How can a small helical protein grip a surface crowded with acidic side chains? The target, a DUF2004 domain-containing protein from Gammaproteobacteria, mixes aspartates and glutamates with aromatic and other nonpolar groups across strands, loops and a stretch of helix. Covering nonpolar groups is generally favorable, but stripping water from a charge costs energy unless a partner takes its place.

The target sequence: MNISPFGKVDPENVKEYYDGNIKVGDENIEIDLNFESESISENLLVSVVNLIAQIKEFADIAWKAVSHDWDLDEESETARFYLQHHLEEFDEDEIIKLFGTTEIDKQTFIDALSLVRIGLYPEDEDMFAVFDIQFSQELTDYLMSVSLNQSGQVTGISFES

The starting minibinder, 63 residues long: MKTLEEVLERFVKRQVRRYQYIRHKGIGSEVSGLSLEEYLAYISQTEIFFHNLKVVIRKYLRQ

The predicted pose of the binder on its target:
């Protein structure tokens, strides 16, 4: 089966890793396709094609998940911890380079973030897709990874290094 | 209703995925060249790992 941007994916002989780039809105985003098994059902590949066709909608859900997590304030799982970690690790010059300011509100936090990678794991119903969102890659390797199931429901946000 | 075992297995799986991605991309200076076991031992001592674990356990307890 040919699956843009990955090329030919043979369900009877899958590689462990495929990568490429996909347009999400106006942005060109790295995307990868991952398998643990050496063969899979054709239905899993159809699910991948269906998700790719909805990639902008899934990305919007991931962005909303980060925004919602920020709004939980003291109950924020990830977004506020992600910001605080950087504020503790960076000096003022790095903070200004990253945010343009030393006073960080929600809009400043969101504006500093980019979607940098989408990972697809079709063998996993619960973490079918992950959306890696981070501050400038020039300044940090730390990221937030939003997990979505096949139906586009958010199943978690984690802080990754 | 998820069991604690299911929640922890999913948490570990997330760490393994990060390792695999790092290896495929050839990124991560401090963790480059580690086996999976060495990587898990390394990250399990970090503040980030404990924060993520705390989040997962809190969700389990609130379900």
């Amino acid at each position: 089966m040919n699956i843009s941007p990955f090329g030919k994916v043979d369900p009877e002989n899958v590689k462990e890793y495929y990568d490429g780039n996909i347009k999400v809105g106006d942005e060109n985003i790295e995307i990868d396709l991952n398998f643990e098994s050496e063969s899979i059902s054709e239905n899993l590949l159809v699910s991948v094609v269906n998700l790719i066709a909805q990639i902008k909608e899934f990305a919007d859900i991931a962005w909303k998940a980060v925004s919602h997590d920020w709004d939980l304030d003291e109950e924020s799982e990830t977004a506020r911890f992600y910001l605080q970690h950087h504020l503790e690790e960076f000096d003022e010059d790095e903070i200004i380079k990253l945010f343009g300011t030393t006073e960080i509100d929600k809009q400043t936090f969101i504006d500093a973030l980019s979607l940098v990678r989408i990972g697809l794991y079709p063998e996993d119903e619960d973490m079918f897709a992950v959306f890696d969102i981070q501050f400038s890659q020039e300044l940090t390797d730390y990221l937030m990874s939003v997990s979505l199931n096949q139906s586009g429901q958010v199943t978690g946000i984690s802080f990754e290094s | 209703m998820k069991t604690l075992e299911e929640v922890l297995e999913r948490f570990v799986k997330r760490q393994v995925r990060r390792y695999q991605y790092i290896r495929h991309k050839g990124i991560g200076s401090e963790v480059s060249g580690l086996s999976l076991e060495e990587y898990l031992a390394y990250i399990s001592q970090t503040e980030i790992f404990f924060h993520n674990l705390k989040v997962v356990i809190r969700k389990y307890l609130r379900q």

Structures and outcomes here are computed rather than measured, with each swap judged by how a model rates the predicted interface. Every mutant is built on and compared with the reference, the best design so far. Its swaps carry forward only if it becomes the new reference.

## Mutant 1

Problem: Binder Lys25, in helix 1, forms salt bridges with target Asp19 and Glu30. In helix 3, Glu47 rests on target Phe81 and Lys59 pairs with target Glu77. What does Lys25His/Glu47Tyr/Lys59Arg do?

Solution: It scores below the reference. Tyr47 and Arg59 preserve the old contacts, while His25 trades its salt bridges for a hydrogen bond to target Tyr17. That trade may be the cost, though no swap is isolated.

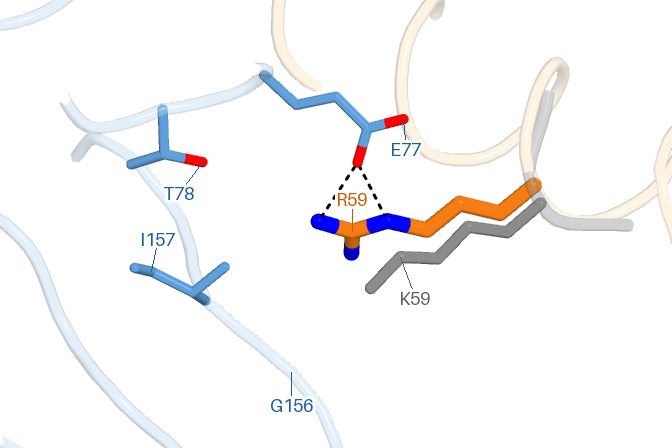
Lys59Arg near target Glu77 and Thr78, with the old side chain gray, the new one orange and target residues blue. Only one of the repeated predictions is pictured each time, with dashes for its possible hydrogen bonds; the discussion ignores those that don't recur across predictions.

## Mutant 2

Problem: Glu47Ser shortens the binder side chain lying against target Phe81. Does it matter?

Solution: The swap is predicted to be harmless. Ser47 makes no lasting contact, suggesting that this position contributes little.

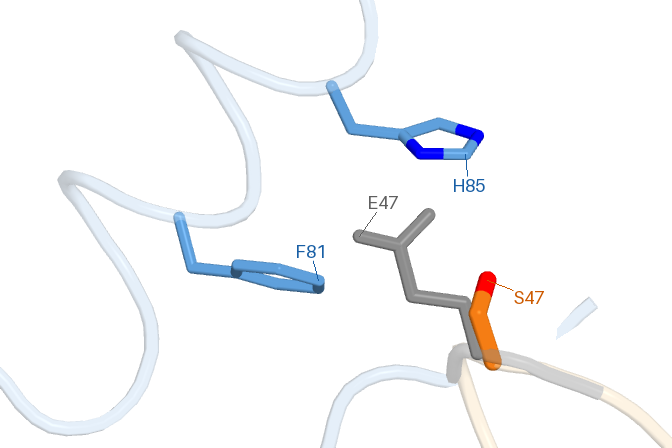
Glu47Ser beside target Phe81 and His85.

## Mutant 3

Problem: Binder Arg10 pairs with target Asp126 and touches Met127; binder Lys25 bridges target Asp19 and Glu30; binder Ile48 meets target His85, Tyr142 and Phe159. How does Arg10Tyr/Lys25Leu/Ile48Leu fare?

Solution: It is expected to be a weaker binder. Tyr10 keeps the packing without the salt bridge, Leu25 loses steady contact, and Leu48 shifts from target His85 toward Glu160 and Ser161. Lost charge pairing or altered packing could be responsible.

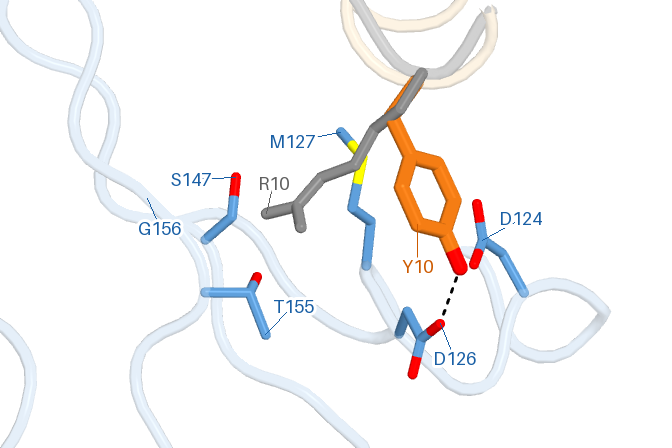
Arg10Tyr beside target Asp126 and Met127.

## Mutant 4

Problem: Lys25Arg offers target Asp19 and Glu30 a different positive partner. Is arginine preferred?

Solution: The mutant scores about level with the reference. Arg25 pairs only with target Glu30, so the bridge to Asp19 appears dispensable.

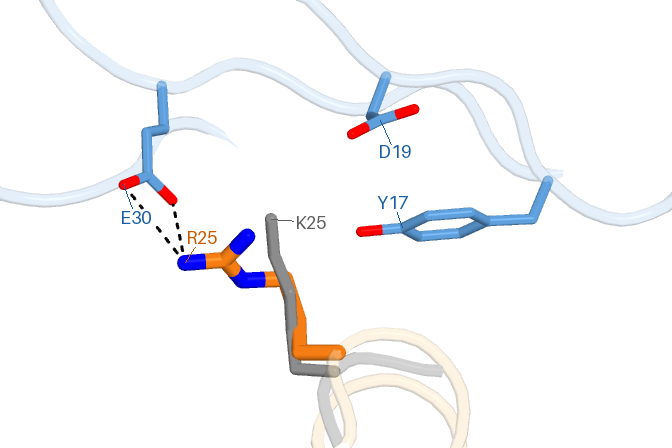
Lys25Arg near target Tyr17, Asp19 and Glu30.

## Mutant 5

Problem: Binder Arg17, in helix 1, lies against target Tyr121, Asp124 and Met127, pairing with the aspartate and bonding to the methionine backbone. Binder Glu47 and His51 touch target Phe81, and His51 also bonds to the target's Glu77 backbone. What follows from Arg17Val/Glu47Val/His51Lys?

Solution: The predicted effect is strongly negative, and the binder shifts position. Val17 retains only packing against target Tyr121 and Met127, while Val47 and Lys51 find no stable partners. Losing the polar contacts at 17 and 51 together is a plausible cause.

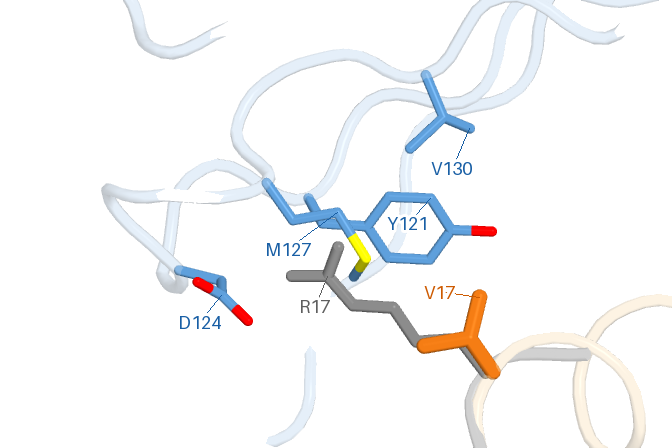
Arg17Val among target Tyr121, Asp124 and Met127.

## Mutant 6

Problem: Arg17Tyr/His51Asn/Arg62Lys changes the binder's contacts with the target's Asp124 loop, its Glu77 backbone and Phe81, and its Glu75, respectively. What is the net effect?

Solution: The prediction hardly moves. Tyr17 keeps the packing and hydrogen-bonds to target Asp124, Asn51 touches target Phe81 without the backbone bond, and Lys62 still pairs with target Glu75. Either each swap is neutral or their effects cancel.

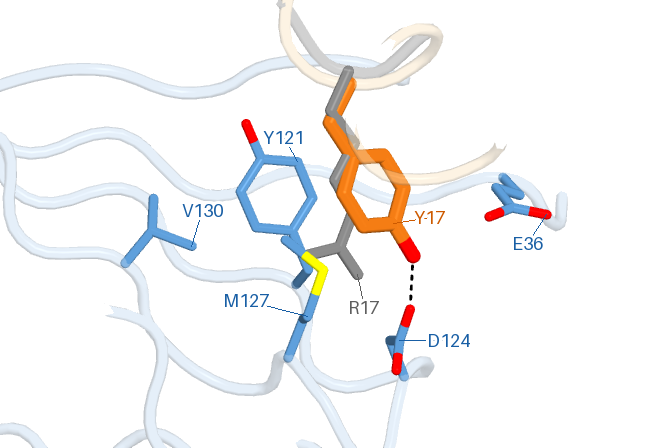
Arg17Tyr among target Tyr121, Asp124 and Met127.

## Mutant 7

Problem: Binder Tyr21, in helix 1, leans on target Arg117. What happens when Tyr21Phe removes its hydroxyl?

Solution: The predicted effect is neutral. Phe21 lies against target Arg117 and Asp32, so the ring seems sufficient.

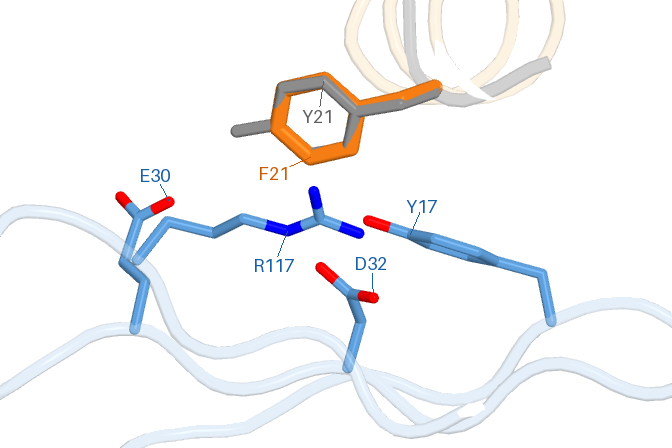
Tyr21Phe beside target Asp32 and Arg117.

## Mutant 8

Problem: Binder Arg10 covers target Asp126 and Met127 and forms a salt bridge with the former. How does the uncharged Arg10Met compare?

Solution: It scores about the same. Met10 covers the same residues, which suggests that the charge is unnecessary here.

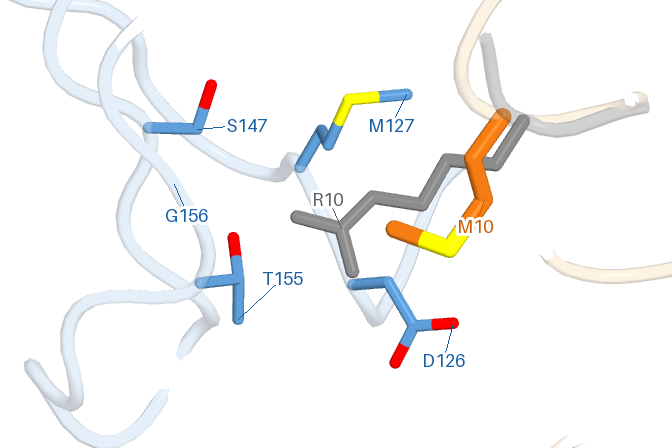
Arg10Met beside target Asp126 and Met127.

## Mutant 9

Problem: Binder Arg18, in helix 1, hydrogen-bonds to the backbone of Ser161, the target's last residue. What does Arg18Leu do?

Solution: By the model, this mutant is far less likely to bind. No reliable placement emerges, so its contacts cannot be read. Leucine may be poorly suited to the charged surroundings, having no polar group to offer them.

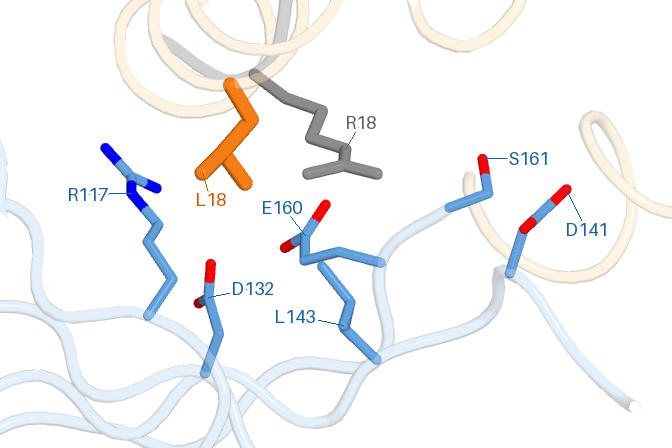
Arg18Leu near target Asp132, Glu160 and Ser161.

## Mutant 10

Problem: Binder His51 touches target Phe81 and bonds to the Glu77 backbone. How does His51Asp, which adds a negative charge, fare?

Solution: It is predicted to be harmless. Asp51 hydrogen-bonds to target His85 instead, and binder Arg14 gains a salt bridge with target Glu160, perhaps offsetting the lost contacts.

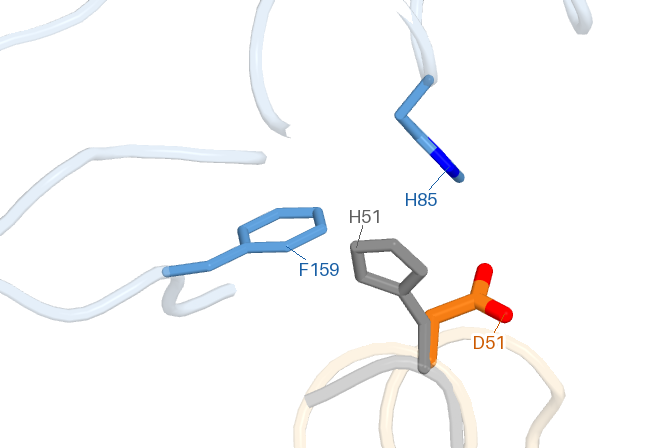
His51Asp near target His85 and Phe159, with the old binder laid onto the new pose.

## Mutant 11

Problem: Arg17Tyr now comes alone, replacing the arginine that pairs with target Asp124 and lies against Tyr121 and Met127. What do you expect?

Solution: It scores above the reference and takes its place, so Tyr17 carries forward. The ring packs against the same target residues and its hydroxyl bonds to Asp124, a combination that probably suits this partly nonpolar patch. Binder Tyr21 and His24 also gain hydrogen bonds to target Glu30 and Glu16, respectively. In mutant 6, the accompanying swaps apparently masked the benefit.

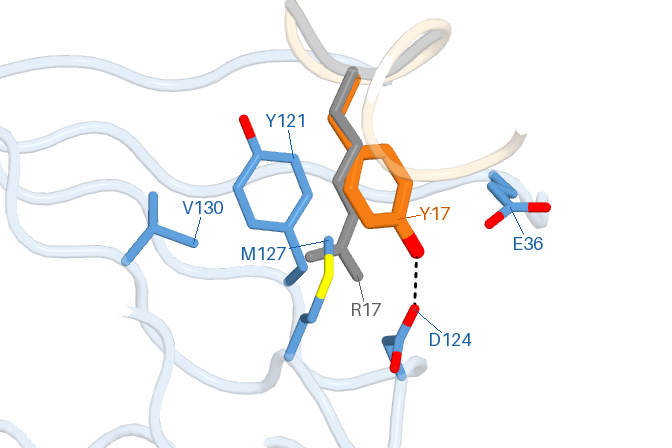
Arg17Tyr with target Glu36, Tyr121, Asp124 and Met127.

## Mutant 12

Problem: Binder Arg18 bonds to the target's Ser161 backbone, close to the like charge of target Arg117. Binder Tyr21 contacts target Glu30, Asp32 and Arg117, and binder Lys25 bridges target Asp19 and Glu30. What does Arg18Asn/Tyr21Phe/Lys25Ala do?

Solution: It scores about level with the reference. Asn18 hydrogen-bonds to target Glu160, Phe21 keeps the ring packing, and Ala25 only grazes target Tyr17. Unlike leucine, asparagine may satisfy a need for polarity at 18. The Lys25 bridges look expendable here, weakening them as the explanation for mutants 1 and 3.

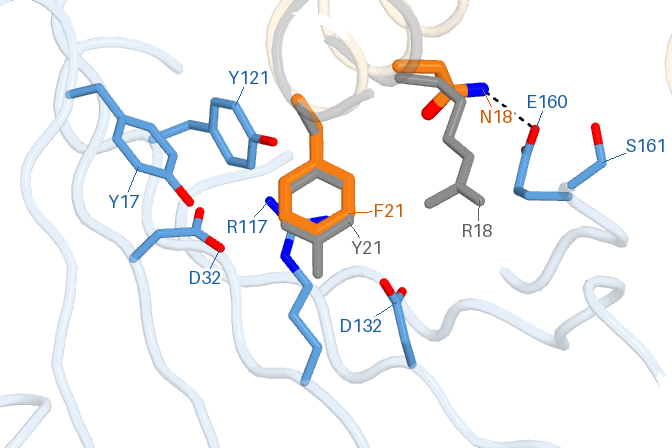
Tyr21Phe and Arg18Asn near target Asp32, Arg117 and Glu160.

## Mutant 13

Problem: Binder Val55, in helix 3, rests against target Glu77. Does the extra carbon of Val55Ile make a difference?

Solution: Predicted binding is essentially unchanged. Ile55 touches the same glutamate, and its added bulk apparently finds nothing more to hold.

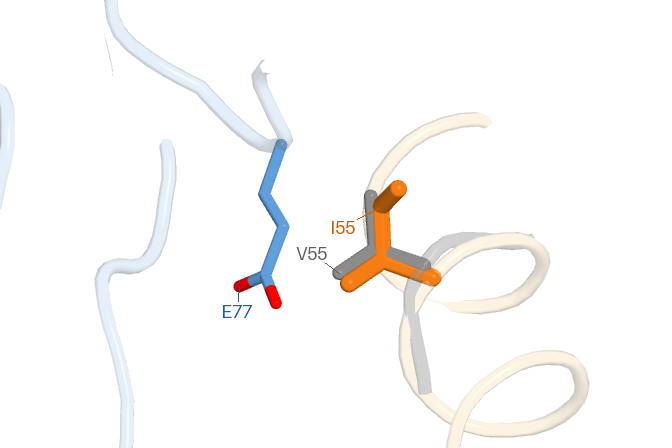
Val55Ile beside target Glu77.

## Mutant 14

Problem: Binder Arg14, in helix 1, lies on target Met127 and Ser158 and hydrogen-bonds to Ser147. What comes of Arg14Gln?

Solution: The predicted effect is neutral. Gln14 keeps only the contact with target Met127, but binder Arg18 gains a salt bridge with target Asp132, which may compensate.

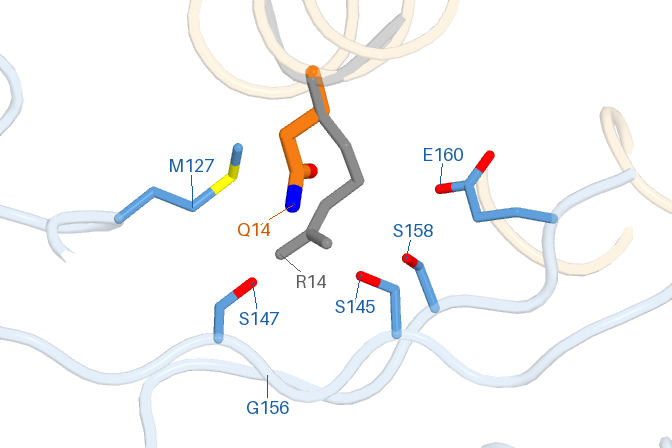
Arg14Gln near target Met127, Ser147 and Ser158.

## Mutant 15

Problem: In the reference, binder Arg10 pairs with target Asp124 and Asp126; binder Arg14 contacts target Met127, Ser147 and Ser158; and binder Ile22 just brushes target Ser161. How does Arg10Gln/Arg14Gln/Ile22Asn, all in helix 1, fare?

Solution: It is expected to be a stronger binder and becomes the reference, with all three swaps kept. Gln10 hydrogen-bonds to target Asp124, Gln14 to target Ser158 and Glu160, and Asn22 to the target's Ser161 backbone. Binder Arg18 leaves that backbone to pair with target Asp132 and Glu160 and lie against Leu143. The gain plausibly comes from this rearranged polar network. Arg14Gln alone is neutral, and no single swap can be credited.

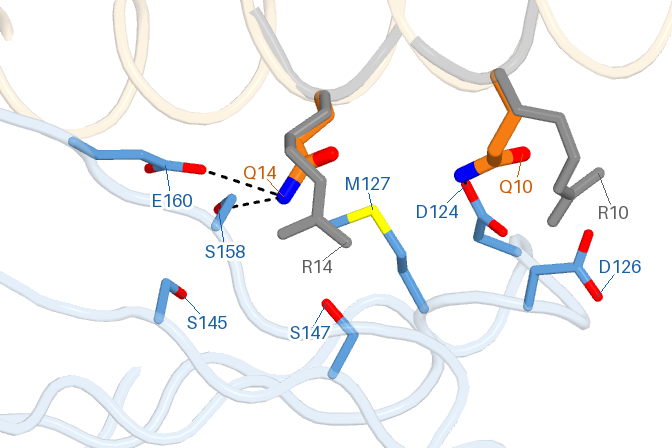
Arg14Gln and Arg10Gln near target Asp124, Asp126, Ser158 and Glu160.

## Mutant 16

Problem: Binder Val55 still touches target Glu77. What does Val55Ile do in the new reference?

Solution: It is again predicted to be harmless, without being helpful. Ile55 keeps the same contact, suggesting that either branched side chain serves.

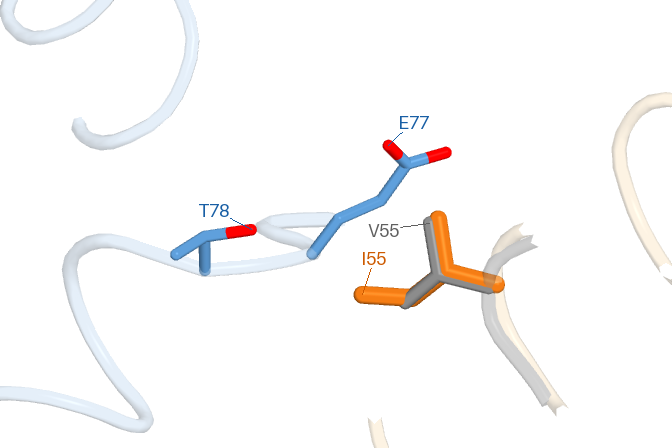
Val55Ile beside target Glu77 and Thr78.

## Mutant 17

Problem: Binder Tyr17 hydrogen-bonds to target Asp124, while binder Asn22 and His51 bond to the target backbone at Ser161 and Glu77, respectively. What follows from Tyr17Phe/Asn22Glu/His51Asp?

Solution: The mutant scores far below the reference. Phe17 retains the packing without the hydrogen bond, while Glu22 and Asp51 scarcely reach target Ser161 and His85. Binder Gln10 and Gln14 lose hydrogen bonds too. Lost bonding and extra negative charge near an acidic surface may both contribute, although His51Asp alone is tolerated in the starting design.

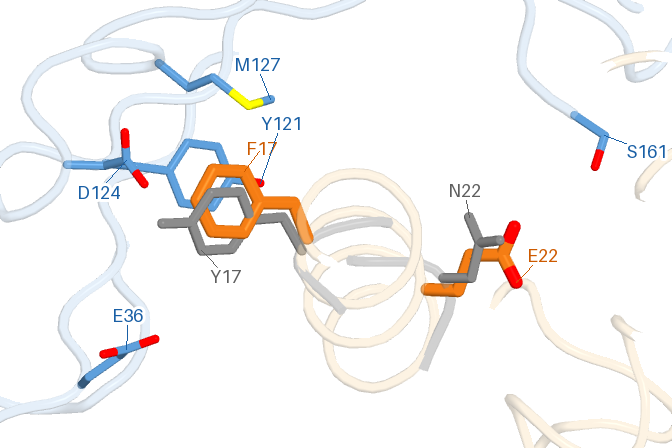
Tyr17Phe and Asn22Glu with target Tyr121, Asp124, Met127 and Ser161.

## Mutant 18

Problem: Binder Lys2, in a loop at the start of the chain, forms a salt bridge with target Asp126. Does Lys2Arg change anything?

Solution: The prediction stays about the same. Arg2 makes the same bridge, so the two positive groups seem interchangeable.

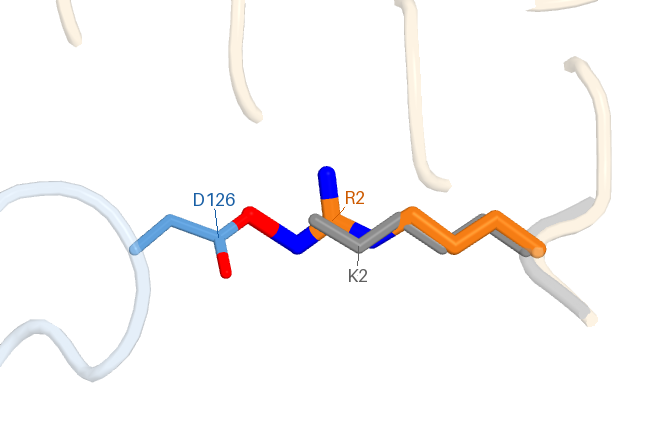
Lys2Arg beside target Asp126.

## Mutant 19

Problem: Binder Arg18 pairs with target Asp132 and Glu160 and touches Leu143, but also sits near the positive target Arg117. What does reversing its charge with Arg18Glu do?

Solution: The swap is predicted to be very harmful. Glu18 still touches target Glu160, but now brings negative charge close to it and to Asp132. That repulsion, with the lost salt bridges, probably outweighs any relief near target Arg117.

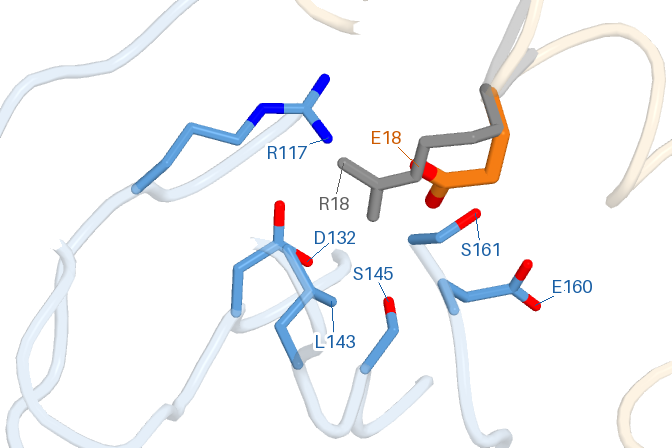
Arg18Glu among target Arg117, Asp132, Leu143 and Glu160.

## What the predictions favor

The best design is mutant 15, which carries Arg10Gln/Arg14Gln/Arg17Tyr/Ile22Asn relative to the start. It scores above the starting design, and its interface is predicted with confidence.

Its sequence: MKTLEEVLEQFVKQQVYRYQYNRHKGIGSEVSGLSLEEYLAYISQTEIFFHNLKVVIRKYLRQ

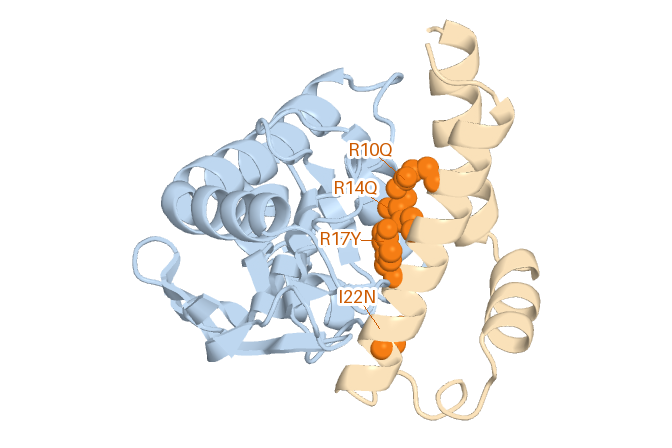
The whole final complex, with the target pale blue, the binder pale orange and the side chains that differ from the start as orange spheres.

The predictions place the clearest demands on binder helix 1. At 17 they favor tyrosine, whose ring lies against target Tyr121 and Met127 while its hydroxyl bonds to Asp124. At 18 they favor a polar partner for the target's acids: arginine pairs with Asp132 and Glu160, and asparagine is tolerated in one earlier combination. Neutral amides at binder positions 10, 14 and 22 are favored as a set, so an acidic target need not be met with positive charge everywhere.

Elsewhere the binder has more latitude. Position 21 accepts tyrosine or phenylalanine, 2 and 25 accept lysine or arginine, 47 accepts serine, and 55 accepts valine or isoleucine. In helix 3, Ile48 and Asn52 cover target Phe159 and His51 meets target Phe81, though the first two are never changed alone.

The predictions argue most directly against leucine or glutamate at binder position 18. Less certainly, since the evidence comes from combined swaps, they disfavor stripping the hydrogen-bonding group from 17 or adding acids at 22 and 51 together.